# Editing an antibody against a bacterial DNA methyltransferase

A lone tryptophan, surrounded by arginines and lysines, marks the site this antibody Fv faces on a DNA methyltransferase from Pseudomonadota. The structures and binding effects described here are plausible, but all are computed rather than measured.

Target sequence: MRDRKLIEFAKQMRREQTEPETRLWLELRAARFQGIKFRRQKVIGPYIADFSSREPMLVIEIDGDTHAGQEAYDRARTAYFEEQGYRVIRFTNRDVLTNMDGVLEQLASFLTPPLPTLSPEGERAL

Starting Fv: VH: EVQLVQSGAEVKKPGESLKISCKASGYTFTGQGMGWVRQMPGKGLEWMGIINPRSSSTRYSPSFQGQVTISADKSISTAYLQWSSLKASDTAMYYCAREDVKYDAFDYWGQGTLVTVSS VL: DIQMTQSPSSLSASVGDRVTITCQASQDIEDLLNWYQQKPGKAPKLLIYDADNLHTGVPSRFSGSGSGTDFTLTISSLQPEDIATYYCQQDDQENPITFGQGTKVEIK

Predicted structure:
């Protein structure tokens, strides 16, 4: 059962969406990126994901400047999403605001199943 | 001051092609979505699809996939809806509507383009 | 696809009457529902987004409510200029956008 207060907070966050989030949402909504059905500000357990998809199971987070005191919270939310089976990819506000095409290319690479060959990062078959 | 001005009414025969336009002004064209909505005579509103004018990425309603093409020319802030071969059942009013990214709603609409397809 | 069912399909009311229109979604769409007004011979206009937020310039006699599957548009005191067909529309962000079939409002 979803937490009613968290649902109301998610509604408010959609209305108060930041400029980087707004720009990325334009690219993702209505299945416009590889036919993937993203949602914004979705409640997943005790957290609200910036963007999420169930097929594939993906969370996209846009990180702003954070103080050191928020690092434990951010690690706990990432761990929770990963425990639920989501892959998590993060972009900075700056990348979204200044290099949207690069963000989308990186997202595409993250989602593409790699050939079974060596790769230093998540482009390898998982 | 947001305005969406659509091309004029069309009278066509079955099998002919058609491309209608929606010229946007008063906002950053590439910063918002553009949708197309059909209204058949005496009927309700039907979502046809939407385009992201920045990337040209489109999505169609399942009912319209393969039936029409949605496109945009960002250099002239214009979105298009086109048919390669019109049918009599395509007779309808067609609206373009801006999809506001922040609210996920169609907040401004064009005046409509009436398309009549008859033998 | 998510079906949106409006009730009633039409109604007649007197100036000053409270008018209520309902919209039912075939599955839970949270608060992701919009209302539009289409006056005869005109393009639709956004009235309400996210179930209960008035769009800029919409008179305060209009209000929206509901969540999940059941939603209501209310006109607290019907005016002559409110003669129109009203549509609900869902955008649950995952399914194709759909509109209700419309509710025609007339003055007696």

Numbering runs sequentially along each chain. Antibody residues are labelled VH or VL, and all others belong to the target. Each mutant is compared with the template, the best design so far, which is initially the starting Fv.

## VH Q32G

VH Gln32, in CDR-H1, only grazes the target's Leu26. With glycine there, predicted affinity decreases sharply and the complex cannot be modelled reliably. So faint a contact does not explain the loss; the glutamine may support the loop's shape.

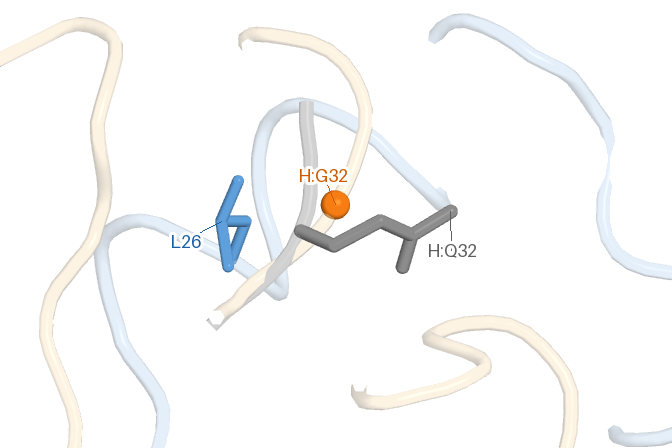
VH Q32G near Leu26, with the old side chain in gray, the new one in orange and target residues in blue. Throughout, dashed lines are the polar contacts of just the one model drawn; the text goes by what most predictions agree on, which may be fewer bonds.

## VH G31A + VH Y103F + VL D52E

VH Gly31 lightly brushes Leu26, VH Tyr103 brushes Arg40, and VL Asp52 forms a salt bridge with Lys11. Together, the edits leave predicted affinity about the same, so the template stays. The VH contacts remain faint, while VL Glu52 finds no steady partner. Lys11 also loses its bonds to VL Asp31 and Asp50, suggesting that these links are dispensable here.

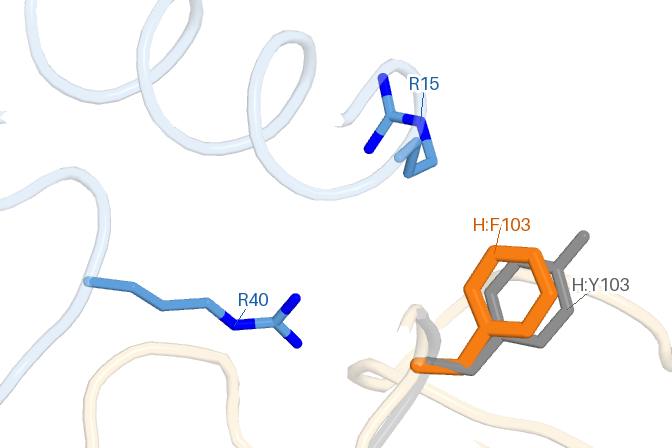
VH Y103F with the target's Arg15 and Arg40.

## VH K102R

VH Lys102, in CDR-H3, hydrogen-bonds to Arg40 through its backbone. Arginine is expected neither to help nor to hurt, and is not kept. The same bond persists, as suits a contact made by the main chain.

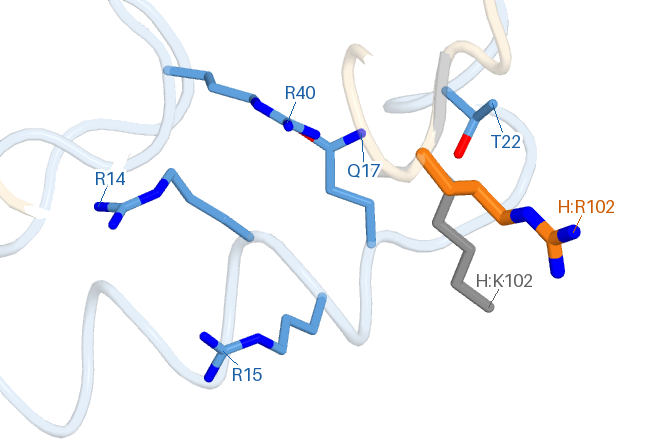
VH K102R among the target's Arg14, Arg15, Gln17, Thr22 and Arg40.

## VL L32I

VL Leu32, in CDR-L1, lies at the fringe of Arg14 and Arg39. Predicted affinity holds level with isoleucine, and the template is unchanged. The new residue skims only Arg14, and VL Glu94 gains a backbone hydrogen bond to Lys37. A similarly sized aliphatic group apparently serves equally well.

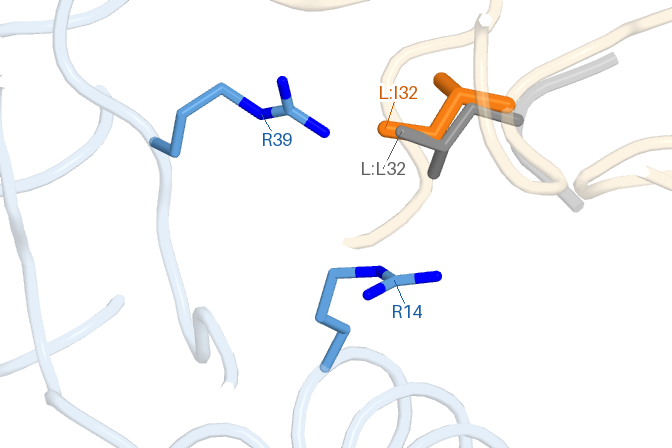
VL L32I beside the target's Arg14 and Arg39.

## VH K102Y + VL D28E

VH Lys102 makes its backbone bond to Arg40, while VL Asp28 hardly reaches Arg2. This pair is predicted to diminish binding and yields no dependable model. A rigid ring may fit poorly where flexible lysine and arginine both work, but the VL edit could also be responsible.

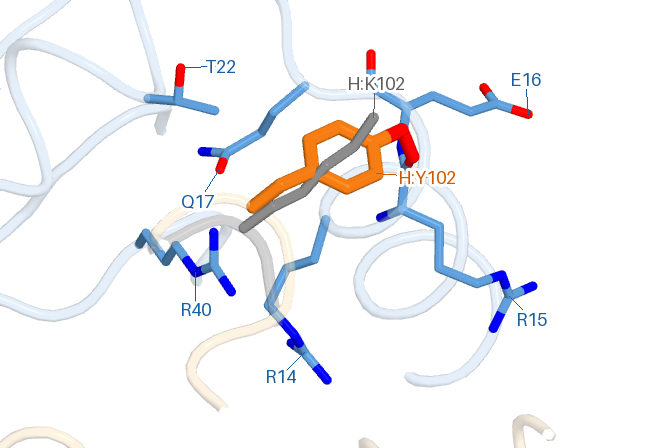
VH K102Y with the target's Arg14, Arg15, Gln17 and Arg40.

## VH G31E

VH Gly31 has only its marginal contact with Leu26. Glutamate makes little difference to predicted affinity and is set aside. It forms a salt bridge with Arg23 but also approaches Glu19, so attraction and repulsion may cancel.

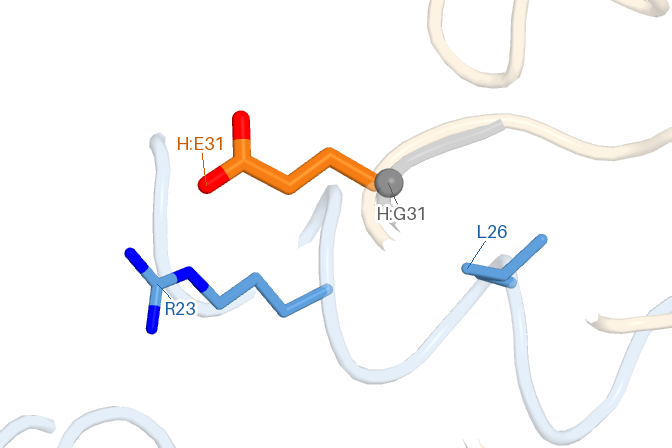
VH G31E near the target's Arg23 and Leu26.

## VH S55K + VL L32F

VH Ser55 sits at the edge of Glu27, and VL Leu32 at the edge of Arg14 and Arg39. The combination is expected to hurt, and the Fv's placement becomes uncertain. Phenylalanine might crowd the arginines, or lysine might be unwelcome beside VH Arg54; the effects cannot be separated.

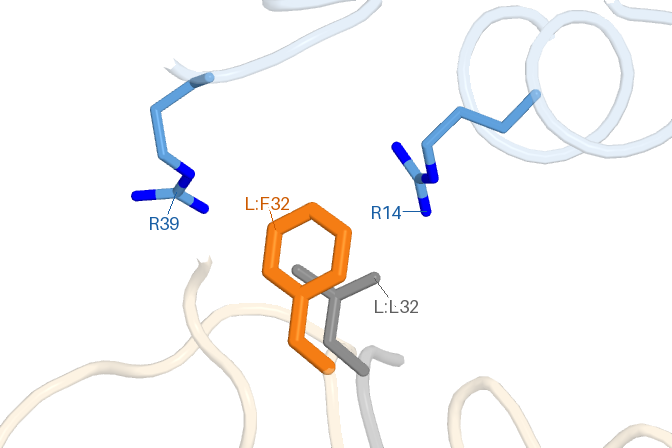
VL L32F beside the target's Arg14 and Arg39.

## VL N53T

VL Asn53, in CDR-L2, rests against Arg15. Predicted affinity increases with threonine, making this mutant the template. VL Thr53 hydrogen-bonds to Arg15, although VH Ile50 loses its contact with Arg32. The compact, branched side chain may present its hydroxyl well to the arginine.

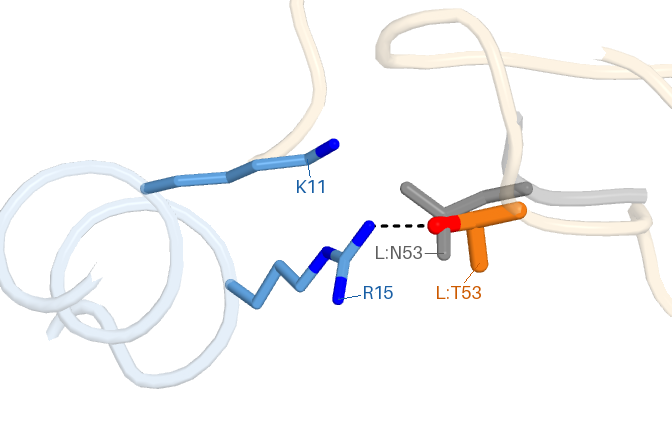
VL N53T with the target's Lys11 and Arg15.

## VH N52E

VH Asn52, in CDR-H2, nestles against Leu26 and Arg32 and hydrogen-bonds to Glu27. Glutamate is predicted to diminish binding severely, with no credible complex emerging. It is longer and puts an acid where an amide could donate a hydrogen bond to Glu27, so size and charge are both suspects.

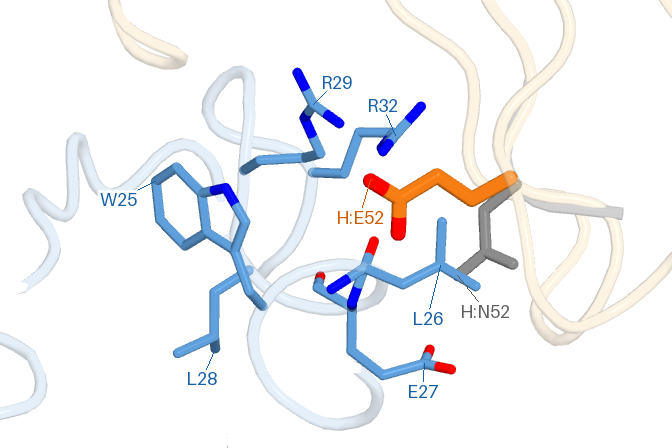
VH N52E laid onto the template's pose, near the target's Leu26, Glu27 and Arg32.

## VH E99D

VH Glu99, in CDR-H3, lies against Arg29 and forms a salt bridge with it. Shortening it to aspartate is predicted to boost binding, and the edit joins the template. The bridge survives, VH Ile50 now contacts Ala30 and Arg32, and VH Val101 leaves Thr22. The shorter acid may let the Fv settle more comfortably while still pairing with Arg29.

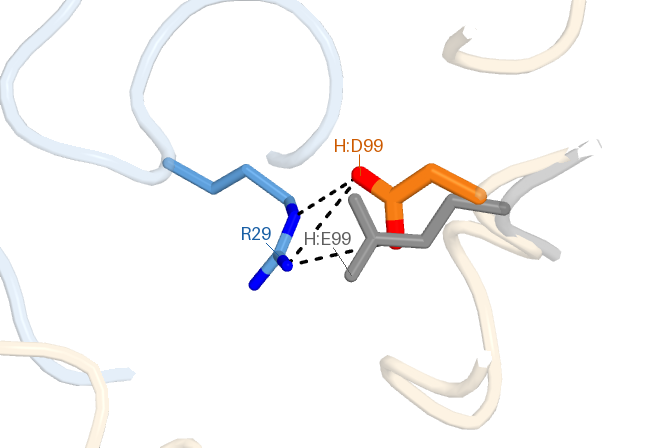
VH E99D facing the target's Arg29.

## VH G33Y + VH K102R

VH Gly33 makes glancing contact with Leu26; VH Lys102 now leans on Arg15 as well as bonding to Arg40. Predicted affinity decreases steeply, leaving no trustworthy pose. Since VH K102R alone was neutral earlier, tyrosine is the likelier cause, perhaps overfilling a space suited to glycine.

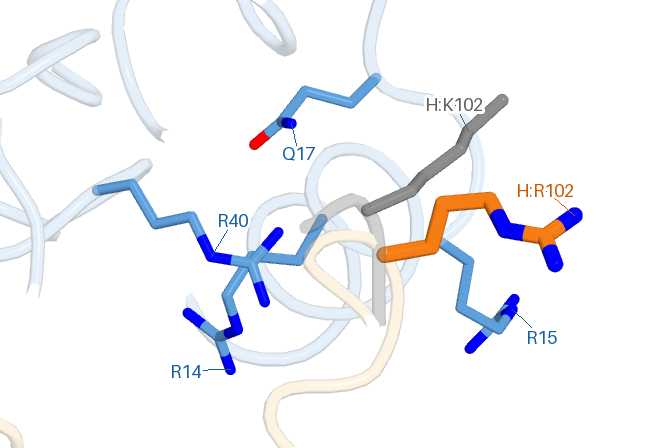
VH K102R with the target's Arg14, Arg15, Gln17 and Arg40.

## VH D99L + VL Q93G

VH Asp99 pairs with Arg29. VL Gln93, in CDR-L3, lies against Trp25 and Arg39 and hydrogen-bonds to the Arg40 backbone. Changing both is expected to hurt, so the template stands.

Leucine touches Arg29 without balancing its charge, and glycine trades the glutamine's contacts for a main-chain bond to Ala30. CDR-H2 contacts shift too, bringing VH Arg59 close to the like-charged Arg32. Either edit could account for the decline.

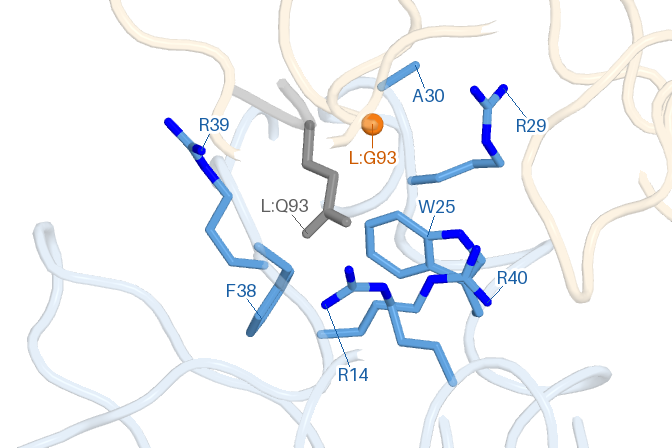
VL Q93G with the target's Trp25, Ala30, Arg39 and Arg40.

## VH S55I + VH K102R + VL D31F

VH Ser55 skirts Glu27, and VH Lys102 contacts Arg15 and Arg40. VL Asp31 touches Ile7 and Lys11 and forms salt bridges with Lys11 and Arg14. With these edits predicted affinity increases, and all three are carried forward.

VH Ile55 remains peripheral. VH Arg102 keeps the Arg40 bond, adding a salt bridge to Glu19 and a hydrogen bond to the Gln17 backbone. VL Phe31 spreads over Ile7, Ala10, Lys11 and Arg14, while VH Asp104 picks up a salt bridge to Arg14.

Long basic side chains have hydrocarbon stems that an aromatic ring can cover, which may offset the lost charge pairs. No edit earns sole credit, and the arginine's earlier neutrality suggests that any benefit from it depends on context.

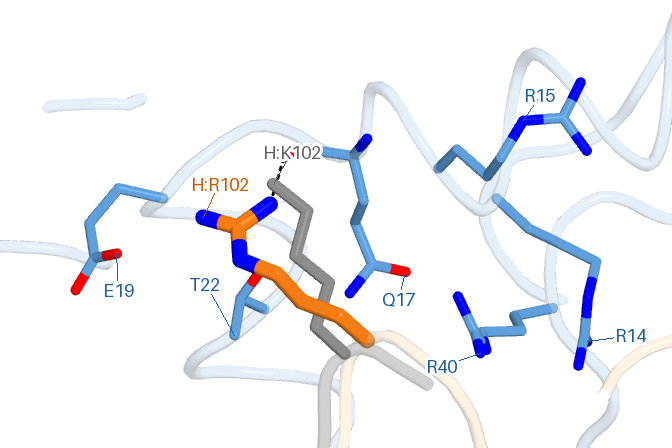
VH K102R with the target's Gln17, Glu19 and Arg40.

## VH R102K + VH Y103L + VL F31D

VH Arg102 engages Gln17, Glu19 and Arg40, VH Tyr103 just brushes Arg14 and Arg40, and VL Phe31 covers the helix from Ile7 to Arg14. This mutant is predicted to diminish binding and is dropped.

VL Asp31 regains its salt bridges but covers less of the helix. VH Lys102 retains only the Arg40 bond, VH Leu103 stays marginal, and VH Asp104 loses Arg14. The two reversions probably undo the previous gain, though the leucine's part is not isolated.

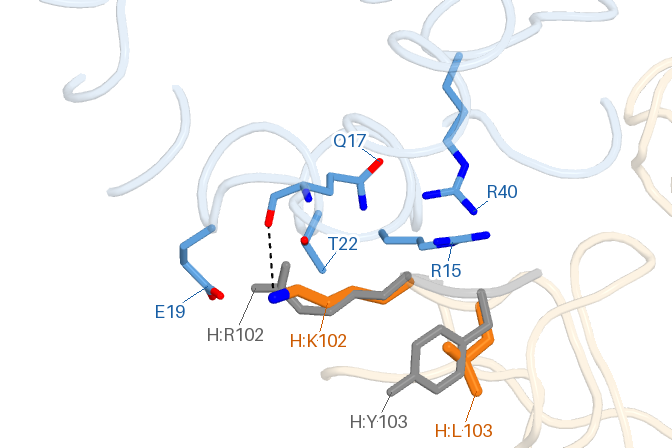
VH R102K + VH Y103L with the target's Gln17, Glu19 and Arg40.

## VH N52Q

VH Asn52 still contacts Leu26 and Arg32 and bonds to Glu27. Glutamine is expected to hurt greatly, and no convincing binding mode appears. It keeps the amide and adds only a methylene. Taken with the glutamate result, this suggests that extra length is damaging even without a negative charge.

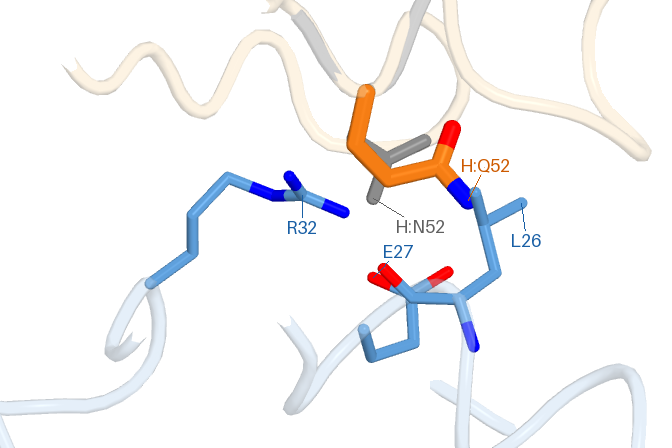
VH N52Q laid onto the template's pose, beside the target's Leu26, Glu27 and Arg32.

## VH G31L + VH Y103L

VH Gly31 is scarcely in contact with Leu26, and VH Tyr103 is equally distant from Arg14 and Arg40. The two leucines are predicted to boost binding, and both are kept. VH Leu31 settles against Arg23, while VH Leu103 stays at the margin and VH Val101 loses a backbone bond to Arg40.

Leucine at VH 31 may supply reach that alanine lacks, without glutamate's repulsion from Glu19. The edits come together, however, so this remains an inference.

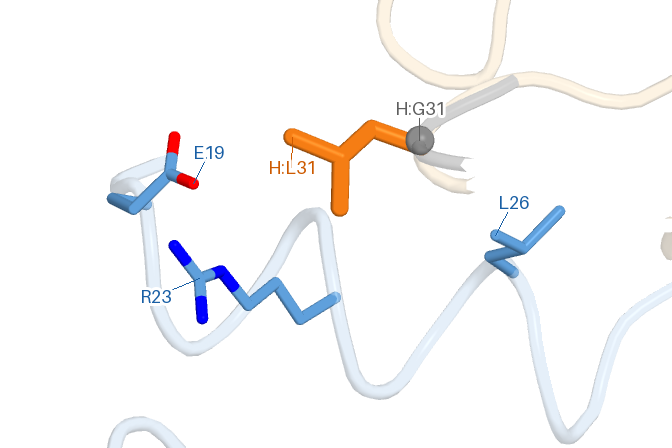
VH G31L with the target's Glu19, Arg23 and Leu26.

## The resulting design

This last mutant is the best overall, with a confidently modelled interface and predicted affinity far above the start. It carries VH G31L + S55I + E99D + K102R + Y103L and VL D31F + N53T.

Final Fv: VH: EVQLVQSGAEVKKPGESLKISCKASGYTFTLQGMGWVRQMPGKGLEWMGIINPRISSTRYSPSFQGQVTISADKSISTAYLQWSSLKASDTAMYYCARDDVRLDAFDYWGQGTLVTVSS VL: DIQMTQSPSSLSASVGDRVTITCQASQDIEFLLNWYQQKPGKAPKLLIYDADTLHTGVPSRFSGSGSGTDFTLTISSLQPEDIATYYCQQDDQENPITFGQGTKVEIK

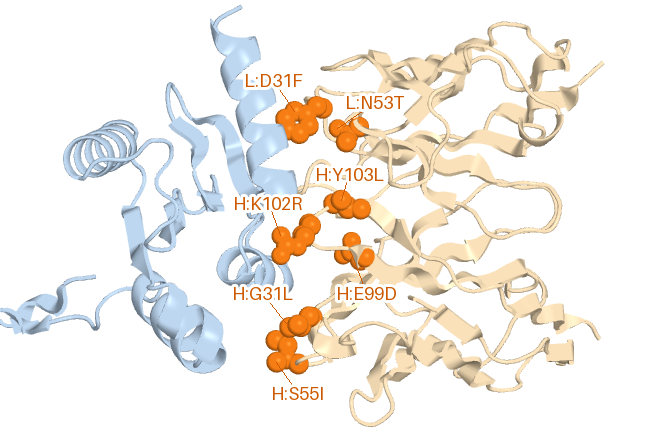
The final complex, with the target in pale blue, the binder in pale orange and side chains that differ from the start as orange spheres.

## What the target wants

The predictions favor short acids at the basic centre of the site. VH Asp99 and VL Asp91 pair with Arg29, while VH Asp104 links Arg14, Arg29 and Arg40. The target's Trp25 is flanked by VH Asp104, nonpolar VH Val101 and the amide of VL Gln93. Among these positions, only VH 99 is tested by a single edit.

The target's acidic spots suit donors and bases: VH Asn52 at Glu27, VH Arg54 at Glu27 and Asp101, and VH Arg102 at Glu19. Around the rim, the models favor a small hydroxyl at VL 53 and, as parts of combined edits, an aromatic ring at VL 31 and leucine at VH 31. A basic target residue therefore need not always face an acid.

The clearest changes to avoid are lengthening VH Asn52 and reducing VH Gln32 to glycine. Combined edits also caution against aromatic bulk at VH 33, VH 102 or VL 32, and against removing the VH 99 acid together with the VL 93 amide.